# Predicting the effect of mutations in a GyrI-like domain minibinder

Target, a GyrI-like domain-containing protein from Bacteroidota: MTYAKESFHVTGLSIRTSNDPGKAERDIPALWARFLSSAAATDIPGITGSDIYCVYTAYEDDHTKPYTVVLGYRTDAPEAIPAPYRSITVPGGAYRKVSVAGRLADGIVVEAWMQIWQSGWDRAYTADYEVYGAAAQDQEAAEVDIFIAVKD

Starting binder, a 77-residue minibinder: SEEERLAAIKRDLMRLLEENPEESPVVIVEEVADAYGVEPDEVRAVLETMRDNDYPDDPEKKRIIKVAFLAFNSAAR

Predicted structure:
Amino acid sequence: MTYAKESFHVTGLSIRTSNDPGKAERDIPALWARFLSSAAATDIPGITGSDIYCVYTAYEDDHTKPYTVVLGYRTDAPEAIPAPYRSITVPGGAYRKVSVAGRLADGIVVEAWMQIWQSGWDRAYTADYEVYGAAAQDQEAAEVDIFIAVKD
Amino acid sequence: SEEERLAAIKRDLMRLLEENPEESPVVIVEEVADAYGVEPDEVRAVLETMRDNDYPDDPEKKRIIKVAFLAFNSAAR
């Protein structure tokens, strides 16, 4: 099903990476390690919830070209962001939702992305994101929602 | 012995995770797998047992293992 969503802000740590062999598969885990070892929940102003957002944006073209990952929290429209954090706006528009549940160690999120790549959906490549609630951080019975921007 | 090998893998995993808090846990798992001549999936399974069973009185080590698991499961997009 397609969801109409309003825009919102995510503030956190960011990297530039690609799906070339050895890039995202090492860079994204390193970003998570940096984020989870940081004081982001204390240092980022304007946090509106405890869910972790992993946003894929600034695609050079499609998933075969470089893109930016922002890992952080949903925030108000913040006035000042302390280094090394940055804020991005996830655009409003049409999204498809993929929900996965189970053990994160079983690769449920990776498997979902492989299915998304094969879906034939008319992706907009504006911003896509994963939502990790408290249960997702517990890992044995994780629930993760993935929102994929699509063209109207 | 198998028990000695398992203990050695656990020890090296915890040491590397503690010493390299911003390093990709994928890299750490691969380094340990290479050192012991085993597949990365086997080392991943050892990390699961550490999360579930080890360090009951050490909240910092438990946190480090939790971080490694979340990071490890953040594959390419």

## The site

The target surface in question combines helices, strands and loops. One helical stretch runs from Ala24 to Ser37 and includes Trp32; another runs from Leu104 to Trp117. Nonpolar side chains such as Leu36 and Val109 sit among charged ones: Arg26, Arg34 and Arg103 are positive, while Glu25, Glu130 and Glu140 are negative.

Every structure and every effect on binding here is computed, judged from how a structure prediction model rated the interface; nothing is measured. The model finds no reliable placement for the starting binder. Each mutant is compared with the template, meaning the best design so far.

## p.Arg51Trp and p.Lys66Leu

Q: Explain what p.Arg51Trp (helix 3) and p.Lys66Leu (helix 4) do to the binding of the binder.

A: Together they are predicted to enhance binding, and both enter the template. The old side chains have no reliable contacts to compare. In the new model, Trp51 packs against the target's Gln139 and hydrogen-bonds to Glu140, while Leu66 lies against Gln137 and Gln139. Swapping two positive charges for nonpolar bulk probably suits this surface, though the pair doesn't show which mutation matters more.

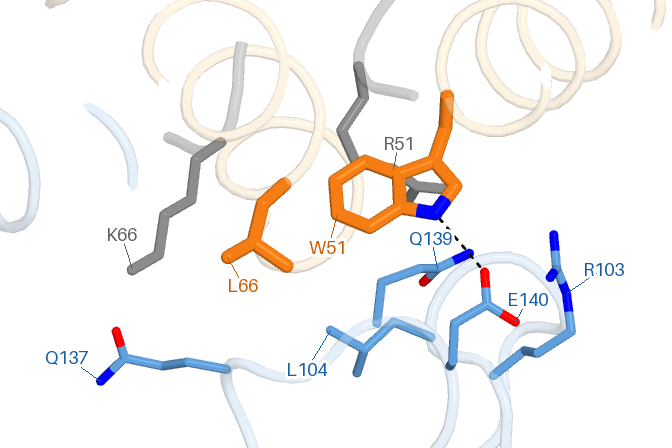
Close-up of p.Arg51Trp and p.Lys66Leu with target residues Arg103, Leu104, Gln137, Gln139 and Glu140; old side chains are gray, new ones orange and target residues blue. Each close-up shows one of several predicted models, with close polar atoms joined by dashes; the description keeps to bonds found in a majority of the models.

## p.Glu22Ala and p.Glu30Thr

Q: I'm planning to introduce p.Glu22Ala (a loop) and p.Glu30Thr (helix 2). What happens to binding?

A: Binding is predicted to decrease, so the template stays as it is. In the template, Glu22 packs on the target's Arg34 and Glu30 forms a salt bridge with Arg26. The mutant has no dependable pose, so its new contacts can't be read. A likely reason is the loss of two negative charges that face arginines; their separate shares are unknown.

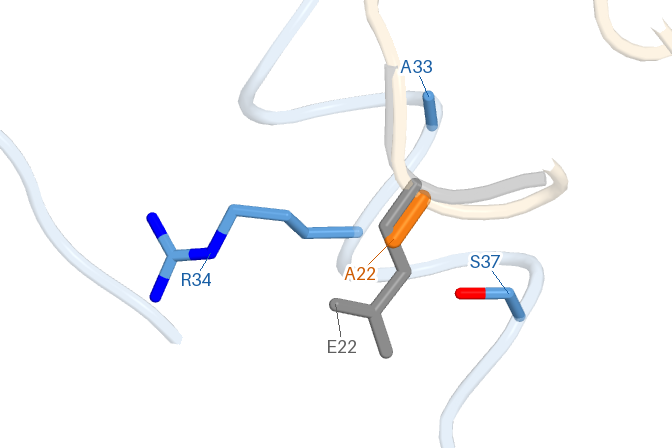
Close-up of p.Glu22Ala with target residues Ala33, Arg34 and Ser37.

## p.Val27Ala and p.Leu70Phe

Q: Are p.Val27Ala (helix 2) and p.Leu70Phe (helix 4) deleterious to binding of the target?

A: Yes, strongly deleterious by prediction, and neither is kept. Val27 only grazes the target's Arg26, but Leu70 packs against Trp32, Leu104 and Tyr132. The model can't place the mutant with confidence. Phenylalanine may be too bulky for leucine's place, although the pair leaves that unproven.

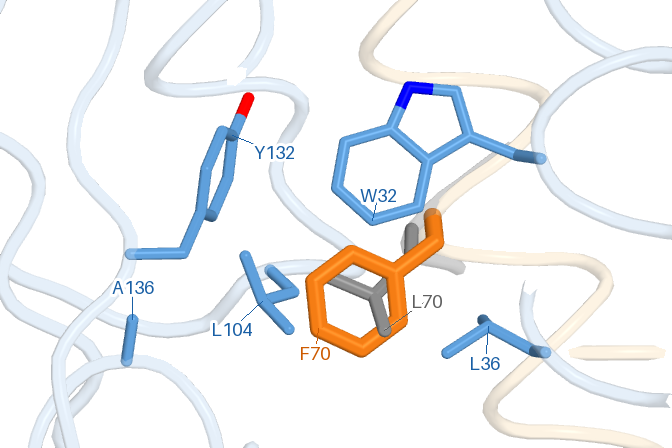
Close-up of p.Leu70Phe with target residues Trp32, Leu36, Leu104, Tyr132 and Ala136.

## p.Leu13Val and p.Asn73Asp

Q: Tell me whether p.Leu13Val (helix 1) and p.Asn73Asp (helix 4) leave the binder binding the target better or worse than the running best.

A: Neither; predicted binding looks about equal, and the template is unchanged. Residue 13 has no steady target contact in either form. The Asn73 side chain hydrogen-bonds to the target's backbone at Leu104, Ile108 and Val109; Asp73 does so at Ile108, Val109 and Val110. Both pack on Gly107 and Val109. Either polar side chain can apparently serve here.

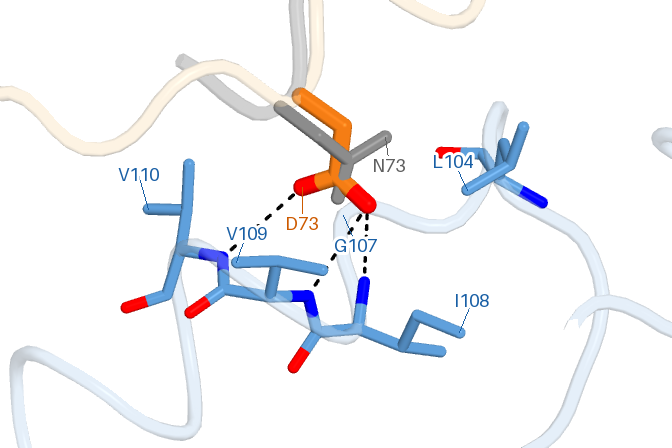
Close-up of p.Asn73Asp with target residues Leu104, Gly107, Ile108, Val109 and Val110.

## p.Glu48Asp

Q: Explain what p.Glu48Asp (helix 3) does to the binding of the binder.

A: It is predicted to leave binding essentially unchanged, so Glu48 stays. Glu48 packs on the target's Ala105 but sits near Asp106, a like charge. Asp48 keeps the Ala105 contact and adds a salt bridge with Arg103 and a hydrogen bond to Gln139. These extra contacts bring no clear gain, and the model doesn't show why.

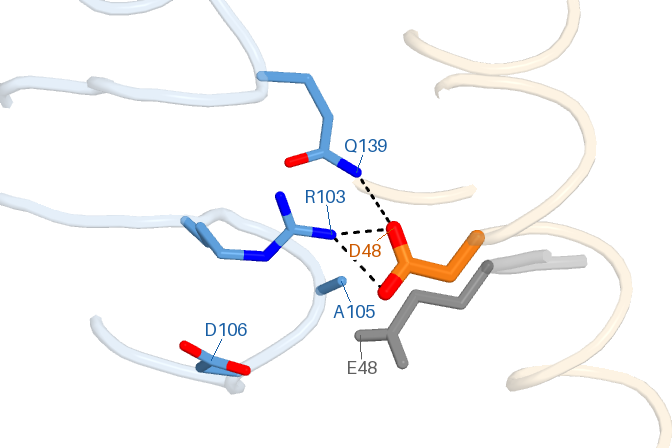
Close-up of p.Glu48Asp with target residues Arg103, Ala105, Asp106 and Gln139.

## p.Ser74Ala and p.Ala76Met

Q: I'm planning to introduce p.Ser74Ala (helix 4) and p.Ala76Met (the C-terminal loop). What happens to binding?

A: Binding is predicted to increase, and both mutations join the template. Ala74 still packs on the target's Ile28 and Trp32 but gives up serine's hydrogen bond to Trp32. Ala76 merely brushes its surroundings, whereas Met76 packs on Trp117. Next door, Ala75 gains a backbone-to-backbone hydrogen bond with Glu25. Methionine's larger nonpolar side chain plausibly helps, but the two mutations aren't separated.

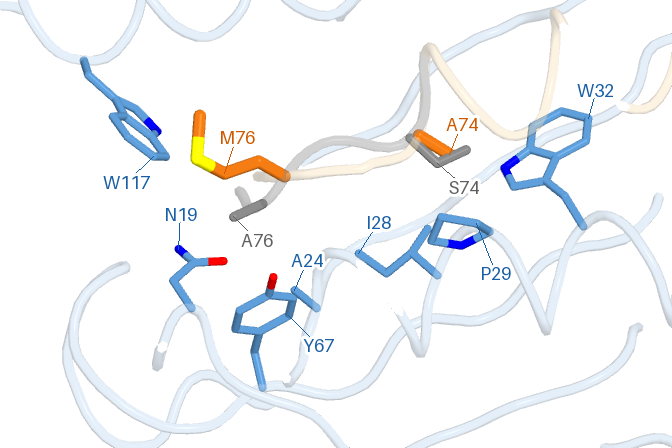
Close-up of p.Ser74Ala and p.Ala76Met with target residues Asn19, Ala24, Ile28, Pro29, Trp32, Tyr67 and Trp117.

## p.Ser24Asn and p.Asp52Lys

Q: Are p.Ser24Asn (a loop) and p.Asp52Lys (helix 3) deleterious to binding of the target?

A: Yes, strongly deleterious by prediction; the template keeps Ser24 and Asp52. Ser24 packs on the target's Pro29 and Ala30. Asp52 forms a salt bridge with Arg103 while lying close to the like-charged Glu140. The mutant has no trustworthy pose, so the contacts can't say which mutation is responsible, or whether the combination is.

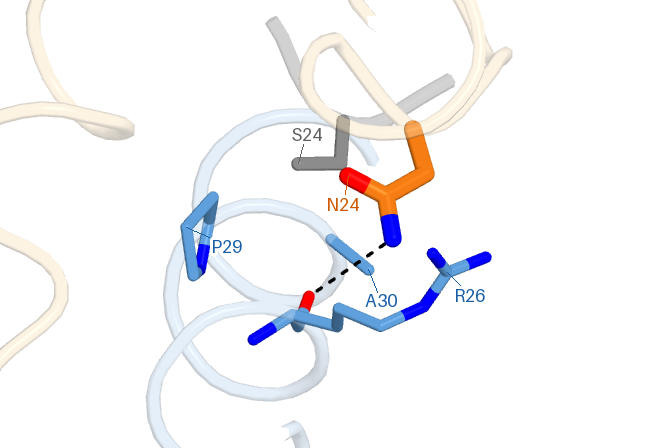
Close-up of p.Ser24Asn with target residues Arg26, Pro29 and Ala30.

## p.Glu23Phe and p.Phe72Tyr

Q: Tell me whether p.Glu23Phe (a loop) and p.Phe72Tyr (helix 4) leave the binder binding the target better or worse than the running best.

A: Much worse, by prediction, and neither is carried forward. Both original side chains have only glancing contacts, Glu23 with the target's Ala33 and Phe72 with Val110. The mutant loses its confident placement. Such slight contacts don't explain so large a drop.

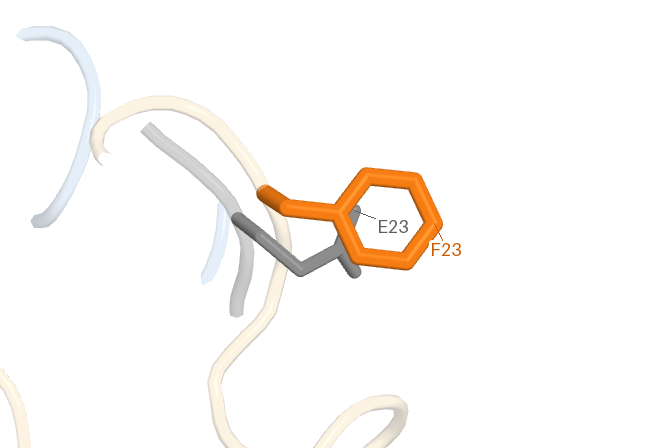
Close-up of p.Glu23Phe, with no target residue close enough to be drawn.

## p.Glu48Asp in the updated template

Q: Explain what p.Glu48Asp (helix 3) does to the binding of the binder now that Ala74 and Met76 are present.

A: Binding is again predicted to stay about the same, and Glu48 remains. Both acids form a salt bridge with the target's Arg103 and pack on Ala105. The nearby like charge changes from Asp106 to Glu140. Keeping the negative charge probably explains the small effect.

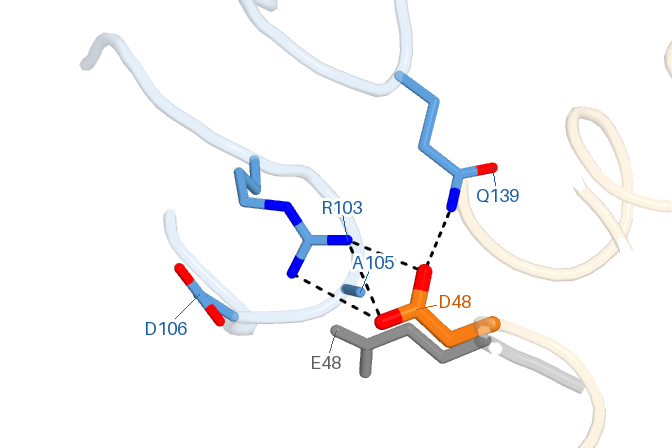
Close-up of p.Glu48Asp with target residues Arg103, Ala105, Asp106 and Gln139.

## p.Leu13Val and p.Glu48Asp

Q: I'm planning to introduce p.Leu13Val (helix 1) together with p.Glu48Asp (helix 3). What happens to binding?

A: Binding is predicted to increase, and both mutations enter the template. Residue 13 still has no steady target contact. Asp48 keeps the salt bridge with the target's Arg103 and the packing on Ala105, and adds a hydrogen bond to Gln139. Elsewhere, Asp52 loses its salt bridge with Arg103 and Ala75 its packing on Glu25. The contacts point both ways, so the gain belongs to the pair and its cause is unclear.

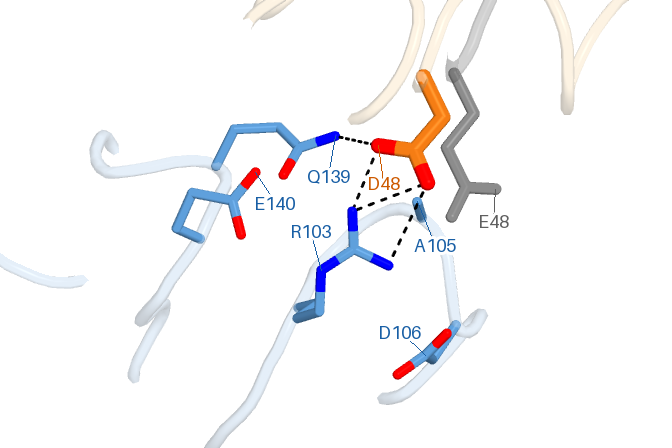
Close-up of p.Glu48Asp with target residues Arg103, Ala105, Asp106, Gln139 and Glu140.

## p.Pro21Val and p.Phe69Asp

Q: Are p.Pro21Val (a loop) and p.Phe69Asp (helix 4) deleterious to binding of the target?

A: Yes, strongly deleterious by prediction, so both are dropped. Val21 packs on the target's Ser37, which Pro21 only grazes. Phe69 packs on Leu104 and Ala105; Asp69 keeps Leu104 and hydrogen-bonds to Gln139, but loses Ala105. Asp48 also loses its salt bridge with Arg103. A charged side chain is probably a poor replacement for an aromatic one beside these nonpolar residues, though Pro21Val may contribute.

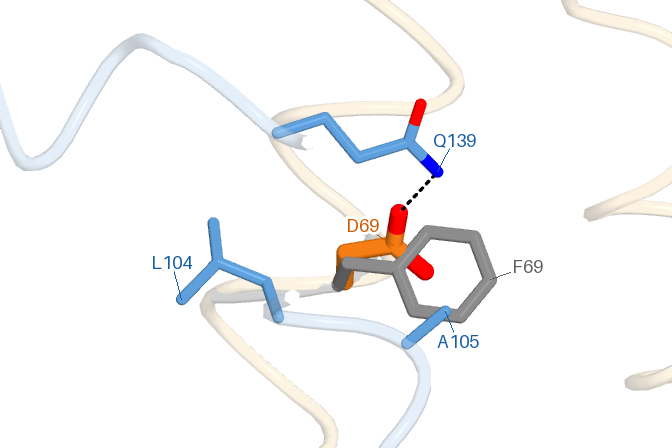
Close-up of p.Phe69Asp with target residues Leu104, Ala105 and Gln139.

## p.Val26Leu and p.Asp48Glu

Q: Tell me whether p.Val26Leu (helix 2) and p.Asp48Glu (helix 3) leave the binder binding the target better or worse than the running best.

A: Worse, by prediction; Val26 and Asp48 stay. Residue 26 packs on the target's Pro29 in either form. Glu48 retains the salt bridge with Arg103 and the packing on Ala105, but loses the hydrogen bond to Gln139 and comes near Asp106. Asp52 regains its salt bridge with Arg103. The lost hydrogen bond may matter, but the pair leaves the cause open.

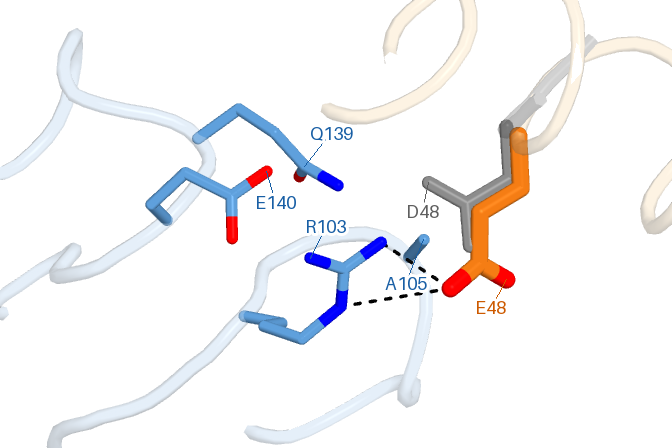
Close-up of p.Asp48Glu with target residues Arg103, Ala105, Gln139 and Glu140.

## p.Leu70Trp and p.Met76Arg

Q: Explain what p.Leu70Trp (helix 4) and p.Met76Arg (the C-terminal loop) do to the binding of the binder.

A: They are predicted to impair binding severely, and the template keeps Leu70 and Met76. Trp70 still packs on the target's Trp32 and Leu104, reaches Leu36, Ile52, Ala136 and Gln137, and hydrogen-bonds to the backbone of Ala136, but it loses Tyr132. Arg76 gives up Met76's packing on Trp117. The binder's Arg63 also loses a hydrogen bond to the backbone of Leu36. More contacts at position 70 don't bring a better prediction; tryptophan's bulk may cost more than it adds.

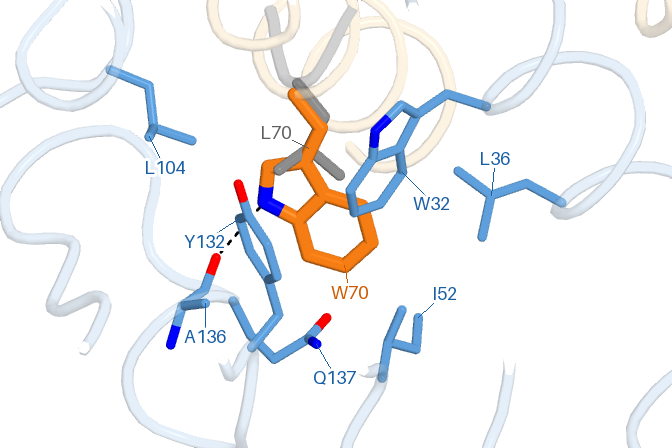
Close-up of p.Leu70Trp with target residues Trp32, Leu36, Ile52, Leu104, Tyr132, Ala136 and Gln137.

## p.Ser24Asn

Q: I'm planning to introduce p.Ser24Asn (a loop) on its own. What happens to binding?

A: Binding is predicted to increase, and Asn24 joins the template. It keeps serine's packing on the target's Pro29 and Ala30, and its side chain adds a hydrogen bond to the backbone of Arg26. Ala75 also packs on Glu25 again. The added polar contact is a plausible reason for the gain. The earlier failure alongside Asp52Lys therefore can't be blamed simply on Asn24.

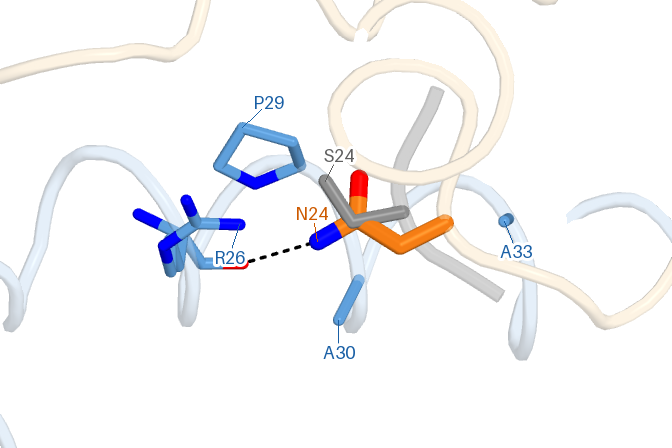
Close-up of p.Ser24Asn with target residues Arg26, Pro29, Ala30 and Ala33.

## p.Asp52Lys

Q: Is p.Asp52Lys (helix 3) deleterious to binding of the target?

A: No, it is predicted to be neutral, and Asp52 stays. Asp52 sits near the target's like-charged Glu140. Lys52 instead forms a salt bridge with Glu140 and packs on it, but now lies near the like-charged Arg103. One favorable charge pairing and one unfavorable one may roughly cancel.

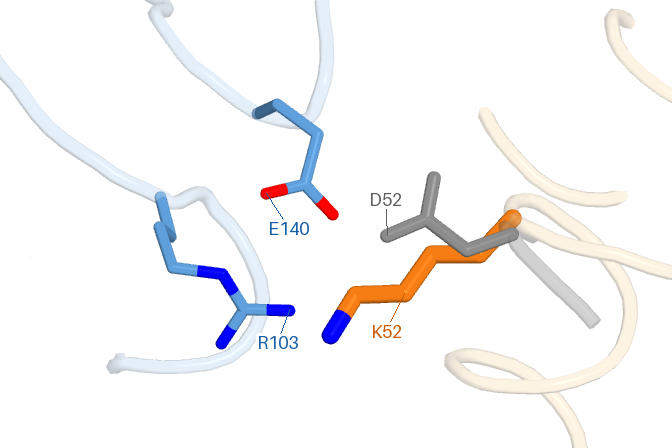
Close-up of p.Asp52Lys with target residues Arg103 and Glu140.

## p.Trp51Tyr and p.Ala74Ser

Q: Tell me whether p.Trp51Tyr (helix 3) and p.Ala74Ser (helix 4) leave the binder binding the target better or worse than the running best.

A: Worse, by prediction, so Trp51 and Ala74 remain. Tyr51 still packs on the target's Gln139 but loses Glu140. Ser74 packs on Ile28 and Trp32 just as Ala74 does. Asp52 gains a salt bridge with Arg103, while Ala75 loses its backbone hydrogen bond with Glu25. Tyrosine's smaller aromatic surface may be part of the reason, but the pair isn't resolved.

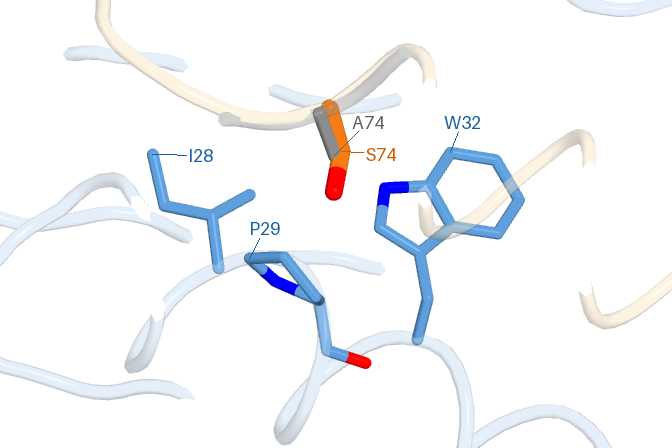
Close-up of p.Ala74Ser with target residues Ile28, Pro29 and Trp32.

## p.Asp48Tyr

Q: Explain what p.Asp48Tyr (helix 3) does to the binding of the binder.

A: It is predicted to impair binding, and Asp48 stays. Tyr48 still packs on the target's Ala105 but loses the salt bridge with Arg103 and the hydrogen bond to Gln139. Nearby, Trp51 loses its packing on Glu140, Leu66 on Gln139 and Phe69 on Ala105. Tyrosine has no negative charge to offer Arg103, which probably contributes.

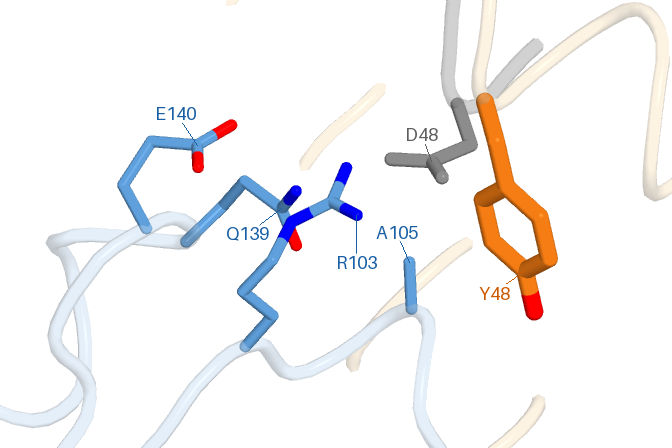
Close-up of p.Asp48Tyr with target residues Arg103, Ala105, Gln139 and Glu140.

## p.Asn24Tyr and p.Asp48Trp

Q: I'm planning to introduce p.Asn24Tyr (a loop) and p.Asp48Trp (helix 3). What happens to binding?

A: Binding is predicted to decrease sharply, and neither is kept. The template has Asn24 hydrogen-bonded to the target's Arg26 backbone and Asp48 paired with Arg103. The mutant has no confident pose. Losing a small polar side chain and a negative charge may both hurt, but their shares can't be separated.

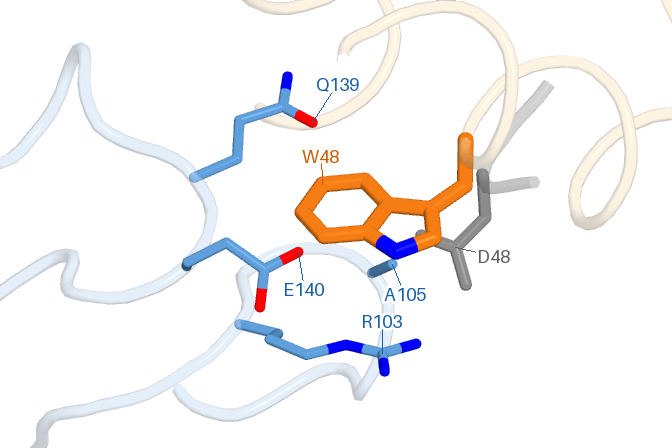
Close-up of p.Asp48Trp with target residues Arg103, Ala105, Gln139 and Glu140.

## The final design

The best design carries p.Leu13Val, p.Ser24Asn, p.Glu48Asp, p.Arg51Trp, p.Lys66Leu, p.Ser74Ala and p.Ala76Met. It is predicted to bind far better than the starting binder, with a confident modelled interface.

Final binder: SEEERLAAIKRDVMRLLEENPEENPVVIVEEVADAYGVEPDEVRAVLDTMWDNDYPDDPEKKRIILVAFLAFNAAMR

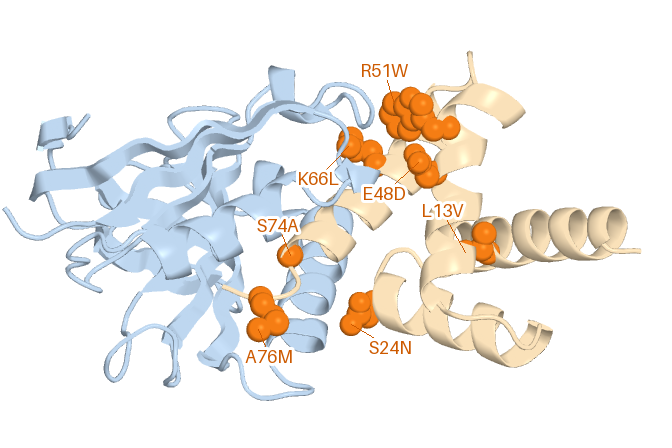
The whole final complex, with the target pale blue, the binder pale orange and the side chains that differ from the start shown as orange spheres.

## What this target wants from a binder

Helix 4 carries much of the modelled interface. The predictions favor leucine at 70, against the target's Trp32, Leu104 and Tyr132; both larger aromatics come with large losses, though each has a partner mutation. They also favor phenylalanine at 69, leucine at 66 and a small residue at 74. Position 73 accepts asparagine or aspartate, both of which reach the target's backbone.

On helix 3, position 48 favors an acid facing Arg103. Aspartate and glutamate score alike when exchanged alone, while tyrosine alone is worse. Tryptophan is favored at 51, and position 52 tolerates either charge in the later template.

Near helix 2, asparagine at 24 is favored for its reach to the Arg26 backbone, and Glu30 offers that arginine a salt bridge. At the C-terminus, methionine at 76 suits Trp117. Arg77, never varied, forms a modelled salt bridge with Glu130 and packs on Tyr56 and Trp113.

The predictions advise against removing acids that face arginines, placing a charge at 69 or adding bulk at 70. Contact counting alone is a poor guide, and mutations tested together need separate tests before either earns credit or blame.